Engineer: The target is a GntR family transcriptional regulator from Streptomyces, possibly just one domain of it: MLDFHLDRRSGLPTYLQLARQVEQALRLGMLKPGDQLPTAKEVVGQLAINPNTVHKAYRELDRMGLVEARPGRGTFILRGLGGPTAEQRPKLRDELARWIDAAFADGMEPADVHALFDAVMRARLNPREERPE

The starting design is an 87-residue minibinder: SDEEYADLRAFIDELASDPEMRQMYIDQFGQEPYDDLMNFLRNDPDAFLAYVNGEFEEDAPPGGGLTSDQLFAGYMLFRLFLRRRRQ

Backbone model:
Amino acid sequence: MLDFHLDRRSGLPTYLQLARQVEQALRLGMLKPGDQLPTAKEVVGQLAINPNTVHKAYRELDRMGLVEARPGRGTFILRGLGGPTAEQRPKLRDELARWIDAAFADGMEPADVHALFDAVMRARLNPREERPE
Amino acid sequence: SDEEYADLRAFIDELASDPEMRQMYIDQFGQEPYDDLMNFLRNDPDAFLAYVNGEFEEDAPPGGGLTSDQLFAGYMLFRLFLRRRRQ
């Protein structure tokens, strides 16, 4: 079962956080076509959020063509995203894990690691942009 | 859009007349929620289309007395109806 998490300090609406985590799982090969998403009841049990938030997230995914709602059966993954799964990129996965371990050993908190990764990604996509310090 | 309204009107007719689709909903929720769904679809199609398009506040969803599961099941049937028409 996919485990969701919420960033309560994020400015991103909760339903978009859920939708993006499903999208991320698809990109990493953690969800595959035919897999079933958790029910609204299950997600409410995990996160104690409004079930309409879950339905809104799943509707967003359905509009994107990523999932298919099947009456009486649930919501299922329709297609994958991106190229090779993380399972097909073991060298890159290992390198990232070592980098994360080094960051934690240097005293970085998880939020610091996320911020650094995002900053580096943004700089790579926009080479002329100043990197945050 | 005009196409969305045409699809919804066809769906309402199908949900009212097709025993399979109607019975899917009734088996899950009972007759009274089915009647409530049909009343909602007929009386406030704009609100249902807004729901379909994700244009609603999560703590004030449309559909009056329908629960979140009942309303989402209506959405699921609409999507099934649309898939069957494309096939």

How does it sit?

Analyst: Binder helix 5 runs across the target. Its Ser68, Asp69, Phe72 and Tyr75 meet the target's helical stretch from Pro51 to Asp62, while Arg79 and Arg83 pair with target Asp62 and Glu68. Binder Met76, Leu77 and, from helix 2, Met24 gather around target Pro71. Tyr51 in helix 4 engages target Arg59, and the following loop lies along target Asn52, Thr53 and Lys56.

All structures and verdicts here are computed, with predicted interface scores standing in for measured affinities. Each mutant is built on and compared with the reference, the best design so far. Substitutions always refer to the binder.

Engineer: What does Tyr51Lys do in helix 4?

Analyst: It is far inferior by the score. Tyrosine lies against target Arg59 and hydrogen-bonds to it, whereas the lysine mutant cannot be placed reliably. Replacing an aromatic ring with a positive charge beside an arginine probably costs packing and adds repulsion.

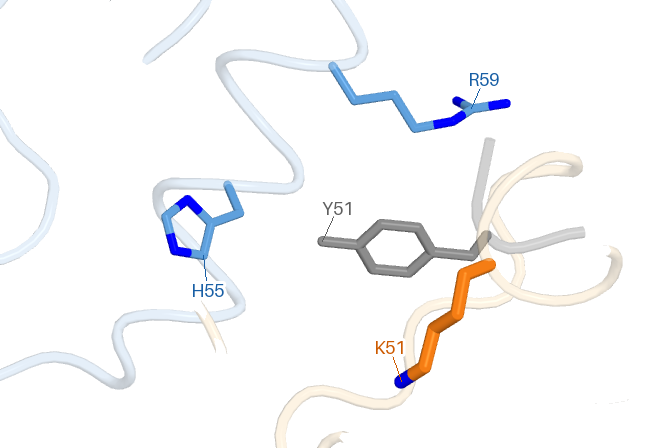
Tyr51Lys beside target His55 and Arg59, with the old side chain gray, the new one orange and target residues blue. Only one of the repeated predictions is pictured each time, with dashes for its possible hydrogen bonds; the discussion ignores those that don't recur across predictions.

Engineer: And Phe72Thr with Arg83His, both in helix 5?

Analyst: The pair is predicted to diminish binding sharply, and no dependable pose emerges. Phe72 rests against target His55, and Arg83 forms a salt bridge with target Glu68. Threonine is much smaller, and histidine is shorter and mostly neutral, so either could be responsible.

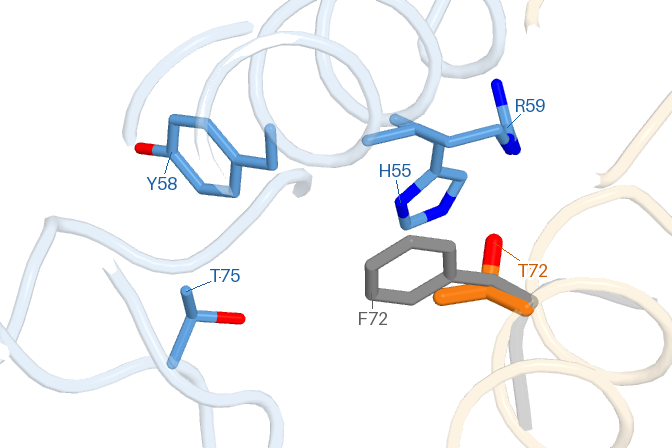
Phe72Thr laid onto the earlier pose, with target His55, Tyr58, Arg59 and Thr75.

Engineer: How about Glu14Arg in helix 1 with Ala73Phe in helix 5?

Analyst: This mutant is superior by the score and becomes the reference. Neither residue at 14 holds a contact with the target. Ala73 has none either, but phenylalanine reaches target Pro71 and Gly72. Covering that loop with a ring is the likelier explanation, though the substitutions are not tested separately.

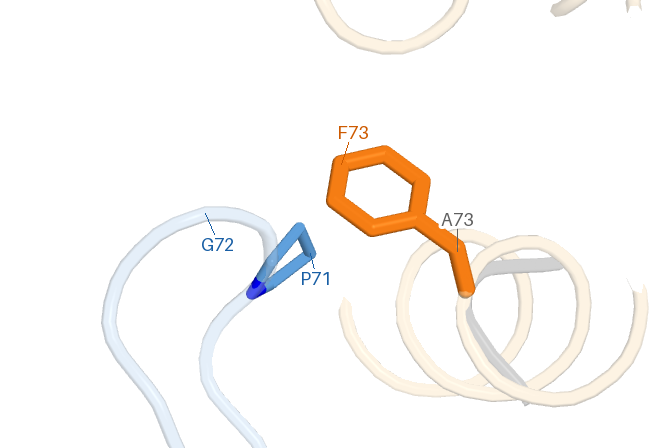
Ala73Phe with target Pro71 and Gly72.

Engineer: What about Ala60Asp and Pro61Glu in the loop before helix 5?

Analyst: Together they are predicted to boost binding, and both carry forward. Position 61 trades contact with target Asn52 for a salt bridge with target Arg59, while Asp60 finds no lasting partner. Binder Ser68 gains hydrogen bonds to target Asn52 and His55, and Phe72 now meets Arg59, though binder Phe56 and Glu58 loosen their hold on target Lys56. Added acid plausibly suits this basic face, but with so much shifting, neither substitution can take the credit.

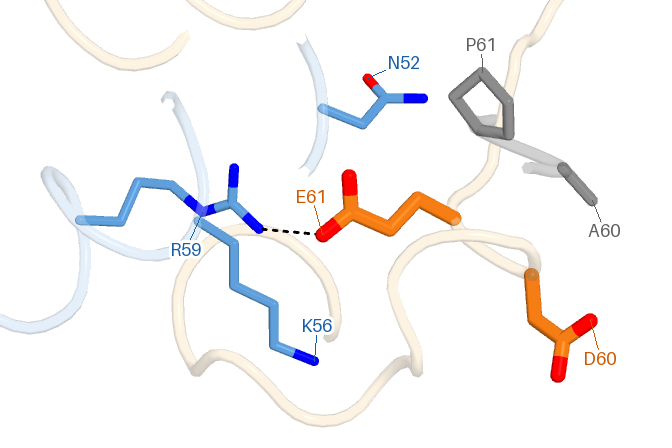
Pro61Glu and Ala60Asp with target Asn52, Lys56 and Arg59.

Engineer: In the same loop, Phe56Glu?

Analyst: Superior by the score, so it joins the reference. Phenylalanine offers only a backbone hydrogen bond to target Lys56. Glutamate keeps that, lies along the lysine, and forms salt bridges with both it and target Arg59. Binder Gly54 also gains a backbone bond to Lys56, while Arg83 loses one to target Ala69. One carboxylate serving two positive neighbors probably explains the gain.

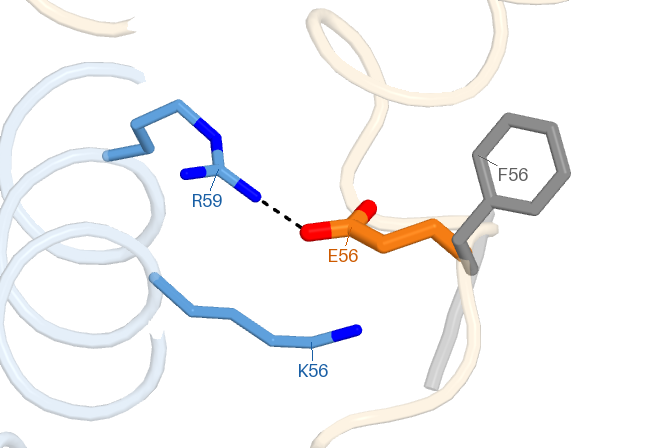
Phe56Glu with target Lys56 and Arg59.

Engineer: Does Asp35Ser in helix 3 matter?

Analyst: The score is essentially unchanged, and the reference stays. Neither side chain engages the target, so losing this charge seems to matter little.

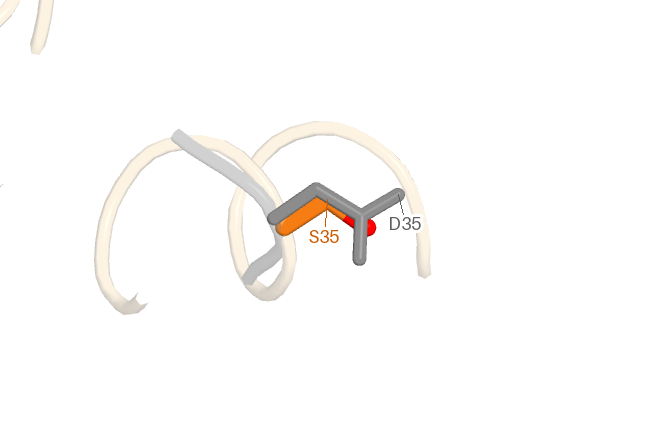
Asp35Ser, with no target residue close enough to draw.

Engineer: What happens with Asp69Val and Met76Leu in helix 5?

Analyst: They are predicted to diminish binding greatly, leaving the placement uncertain. In the reference, Asp69 only grazes target His55, while Met76 fits against target Ala69 and Pro71. Branched leucine may fit worse than flexible methionine, or valine may disturb the helix; the pair cannot tell us which.

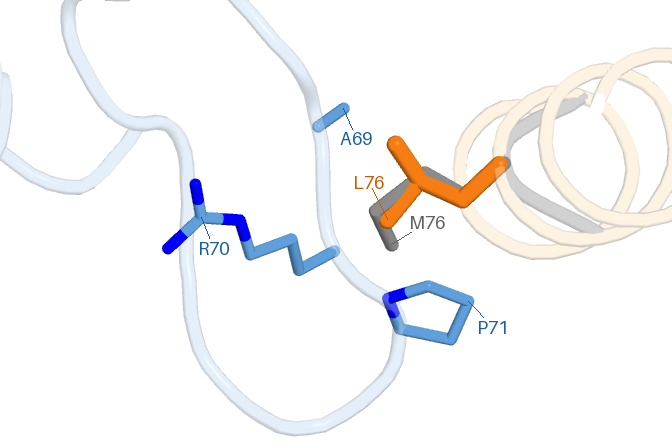
Met76Leu laid onto the earlier pose, with target Ala69, Arg70 and Pro71.

Engineer: And Glu56Gly in the loop with Phe72Trp in helix 5?

Analyst: By the score, that is far inferior. Glycine keeps the backbone bond to target Lys56 but gives up both salt bridges. Tryptophan adds target Tyr58 and Ala69 to phenylalanine's partners, yet binder Ser68 loses a hydrogen bond to target Asn52. The wider contact may fail to repay the lost charge, or the larger ring may itself fit poorly.

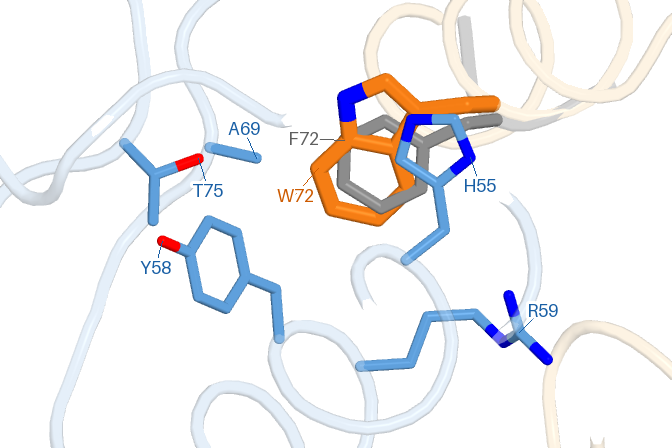
Phe72Trp with target His55, Tyr58, Arg59, Ala69 and Thr75.

Engineer: What of Asp13Ala in helix 1?

Analyst: Predicted binding stays about level, so it is not adopted. The position has no regular target partner before or after, which fits the flat result.

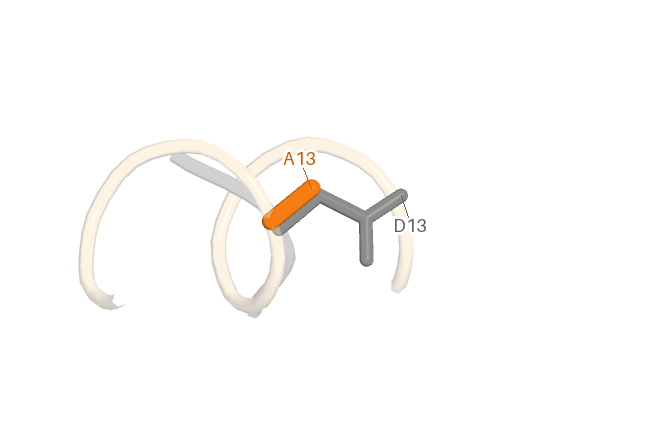
Asp13Ala, with no target residue near enough to show.

Engineer: Val52Ile, in helix 4?

Analyst: It is about even by the score, and the reference stands. Valine only brushes target Arg63, while the isoleucine mutant hydrogen-bonds to it through the backbone. That extra bond brings no evident benefit.

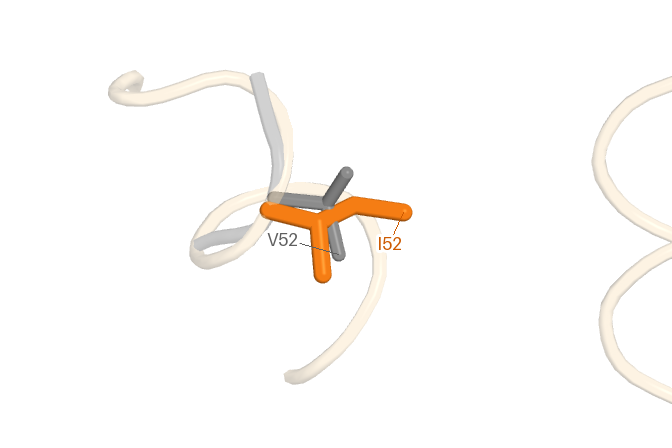
Val52Ile, with no target residue within drawing range.

Engineer: How do Tyr75His and Arg79Lys fare in helix 5?

Analyst: A large drop in binding is predicted, with no trustworthy pose. Tyr75 lies against target Arg59 and Asp62 and hydrogen-bonds to the aspartate, which also pairs with binder Arg79. Histidine has less reach than tyrosine, and lysine keeps the charge without arginine's broad hydrogen-bonding group. Either could weaken the hold on Asp62.

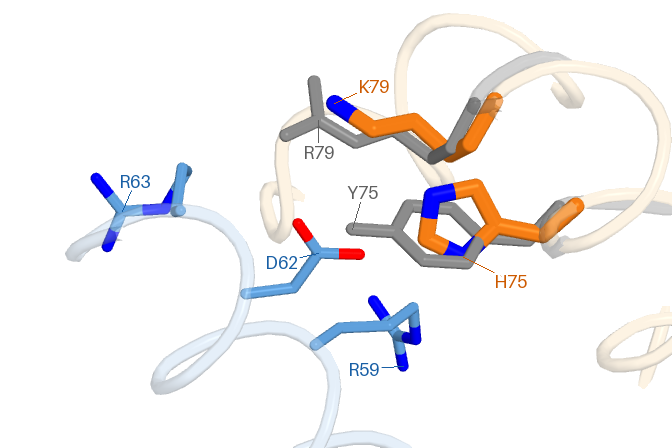
Tyr75His and Arg79Lys with target Arg59, Asp62 and Arg63.

Engineer: What does Glu56Gln do in the loop?

Analyst: It is inferior by the score. The backbone bond to target Lys56 survives, but the side-chain packing and the salt bridges to target Lys56 and Arg59 disappear. Glutamine is nearly glutamate's shape without the charge, which suggests that the charge itself matters here.

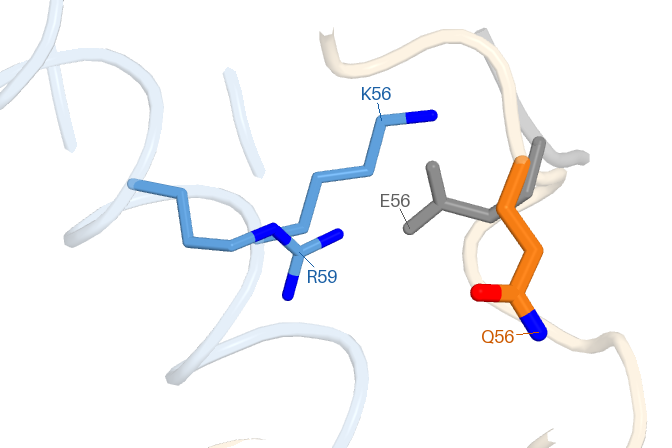
Glu56Gln with target Lys56 and Arg59.

Engineer: And Glu56Pro?

Analyst: Proline is predicted to diminish binding substantially. It scarcely reaches target Lys56, losing the backbone bond as well as the salt bridges. Binder Gly54, Glu58 and Ser68 also lose contacts with target Lys56, Thr53 and Asn52, respectively. Its rigid ring probably reshapes the loop, which would explain why it fares worse than glutamine.

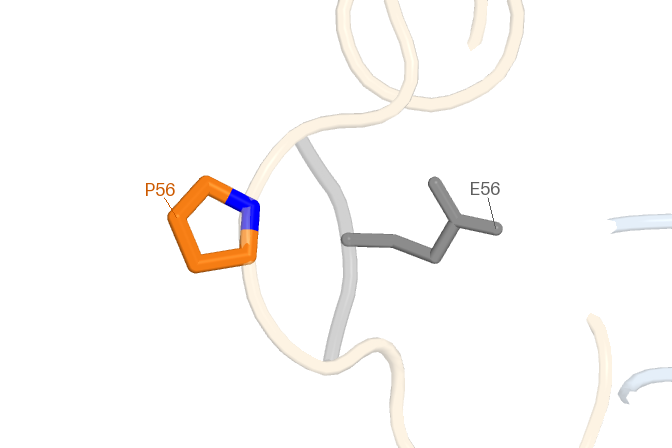
Glu56Pro with the old binder laid onto the new pose, and no target residue close enough to draw.

Engineer: What about Ser68Glu with Arg79His in helix 5?

Analyst: The score rates it far inferior, and the docking becomes unreliable. Ser68 nestles against target Pro51 and Asn52, hydrogen-bonding to Asn52 and His55. Glutamate may be too long for that spot, while histidine would probably lose Arg79's salt bridge to target Asp62. Their effects cannot be separated.

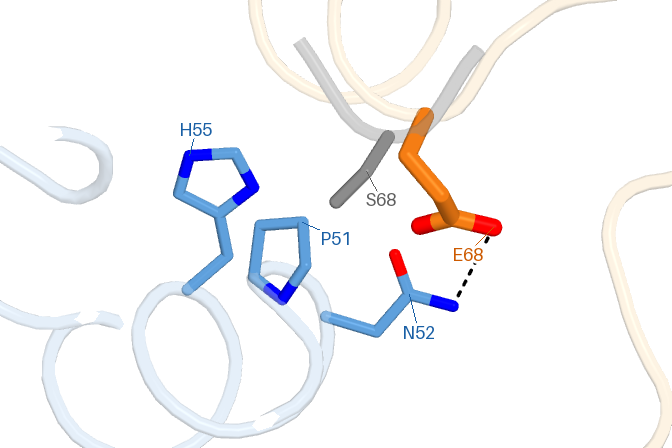
Ser68Glu with target Pro51, Asn52 and His55.

Engineer: Val52Leu in helix 4 with Glu58Met in the loop?

Analyst: That combination is predicted to diminish binding. Leucine, like valine, only skims target Arg63. In this reference, Glu58 hydrogen-bonds to the backbone of target Thr14 and Tyr15. Methionine cannot replace those bonds and settles against target Thr53 and Lys56. This loss is the likelier cause, although leucine is not tested alone.

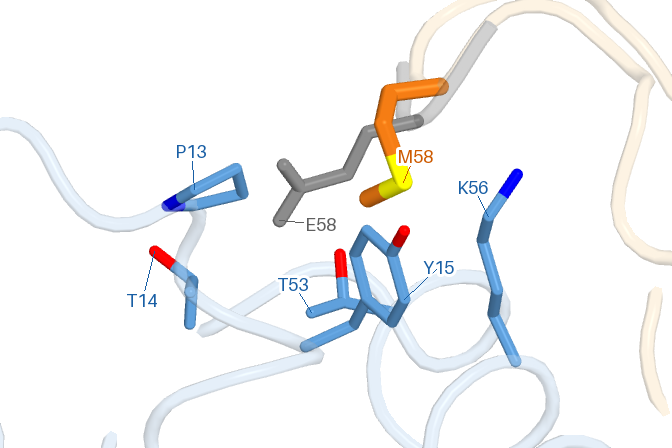
Glu58Met with target Pro13, Thr14, Tyr15, Thr53 and Lys56.

Engineer: How about Leu77Val and Arg79Tyr in helix 5?

Analyst: They are much inferior by the score, with no convincing placement. Leu77 touches target Pro71, which shorter valine may not reach, and tyrosine cannot reproduce Arg79's charge pairing with target Asp62. Both may contribute.

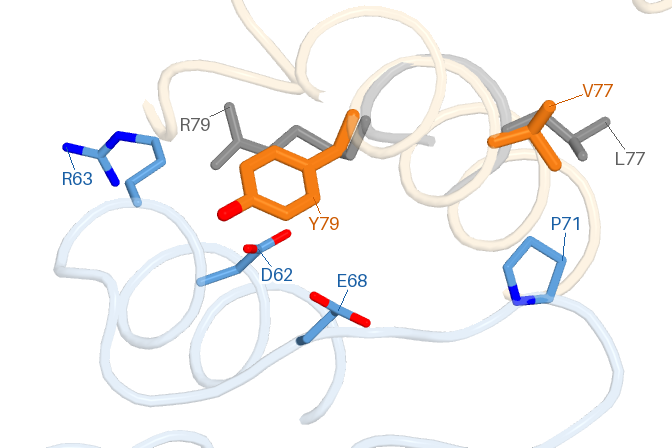
Arg79Tyr and Leu77Val laid onto the earlier pose, with target Asp62, Arg63, Glu68 and Pro71.

Engineer: And Asn53Ser in helix 4 with Phe72Gln in helix 5?

Analyst: Predicted binding falls steeply, and the model finds no secure pose. Asn53 has only a marginal contact with target Arg63, whereas Phe72 lies against target His55 and Arg59. Swapping that ring for a flexible polar chain is the stronger suspect, though it is not isolated.

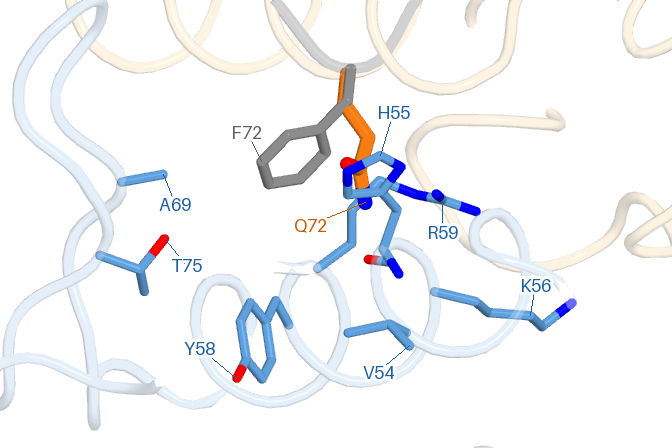
Phe72Gln laid onto the earlier pose, with nearby target residues including His55, Tyr58 and Arg59.

Engineer: What does Tyr75Pro do in that helix?

Analyst: It comes out far inferior by the score, and its position on the target is unresolved. Proline removes the ring that meets target Arg59 and the hydroxyl that bonds to target Asp62. It also tends to break helices, so the damage may extend beyond those contacts.

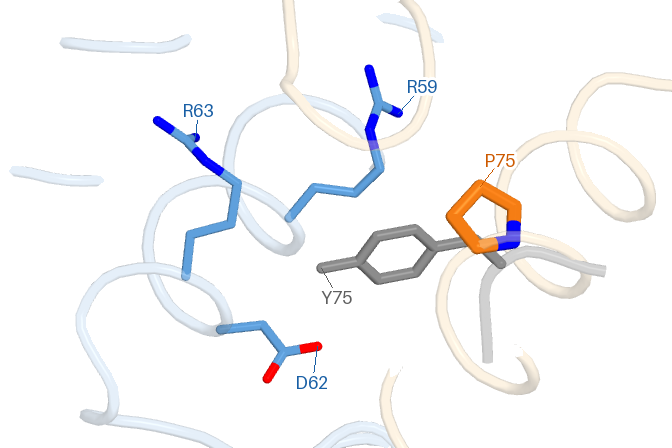
Tyr75Pro laid onto the earlier pose, with target Arg59, Asp62 and Arg63.

Engineer: What about Met24Asp in helix 2 with Ser68Phe in helix 5?

Analyst: These are predicted to diminish binding heavily. Aspartate loses methionine's contact with target Pro71. Phenylalanine still touches target Asn52 but supplies none of serine's hydrogen bonds. A new salt bridge from binder Arg83 to target Asp62 and a backbone bond from Glu58 to target Asn52 apparently do not compensate, and either substitution could drive the decline.

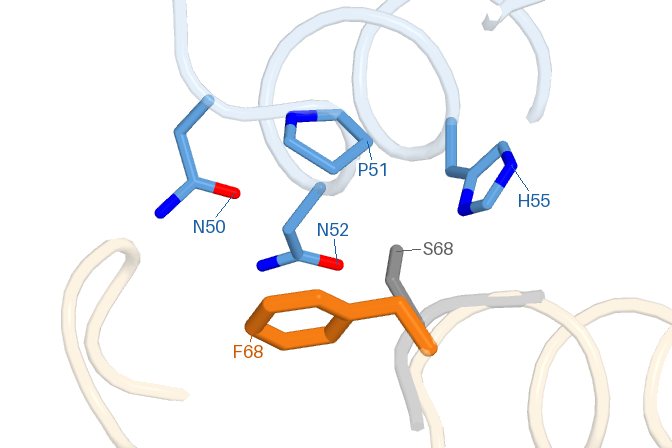
Ser68Phe with target Asn50, Pro51, Asn52 and His55.

Engineer: Which design comes out best overall?

Analyst: The one carrying Glu14Arg, Phe56Glu, Ala60Asp, Pro61Glu and Ala73Phe. It is far superior to the start by the score, and its interface is predicted with confidence. In this model, Asp60 makes a backbone bond to target Asn52, while Glu61 no longer holds its salt bridge.

Its sequence is: SDEEYADLRAFIDRLASDPEMRQMYIDQFGQEPYDDLMNFLRNDPDAFLAYVNGEEEEDDEPGGGLTSDQLFFGYMLFRLFLRRRRQ

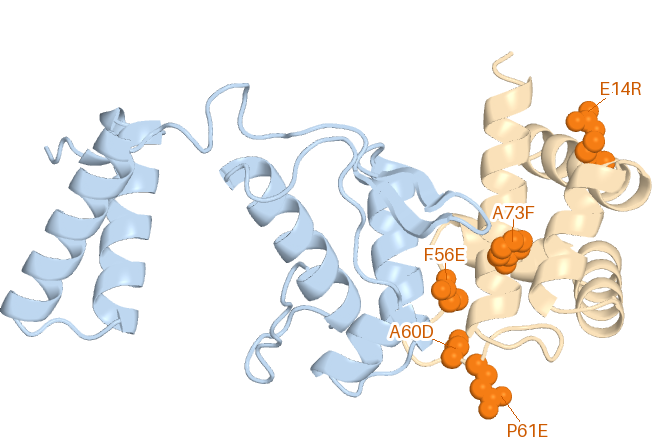
The final complex, with the target pale blue, the binder pale orange and side chains that differ from the start as orange spheres.

Engineer: So what does this target want from a binder?

Analyst: The predictions favor an acidic loop facing target Lys56 and Arg59, most clearly a glutamate at binder position 56, with Glu58 bonding to the backbone of target Thr14 and Tyr15. They favor aromatic rings at binder positions 51, 72 and 75 around target Arg59, with Tyr75 also bonding to target Asp62.

Along helix 5, the favored design has a small, polar Ser68 by target Asn52 and His55, and arginines at 79 and 83 for target Asp62 and Glu68. Nonpolar Met24, Phe73, Met76 and Leu77 surround target Pro71. Many of these positions change only in pairs, so their individual importance is inferred.

The predictions argue against lysine at binder position 51, losing the charge at 56, and proline at 56 or 75. Mutants that put a larger residue at 68, or replace Phe72 or Arg79, also fare badly, always alongside another substitution. Changes tried at 13 and 35, away from the interface, make little difference.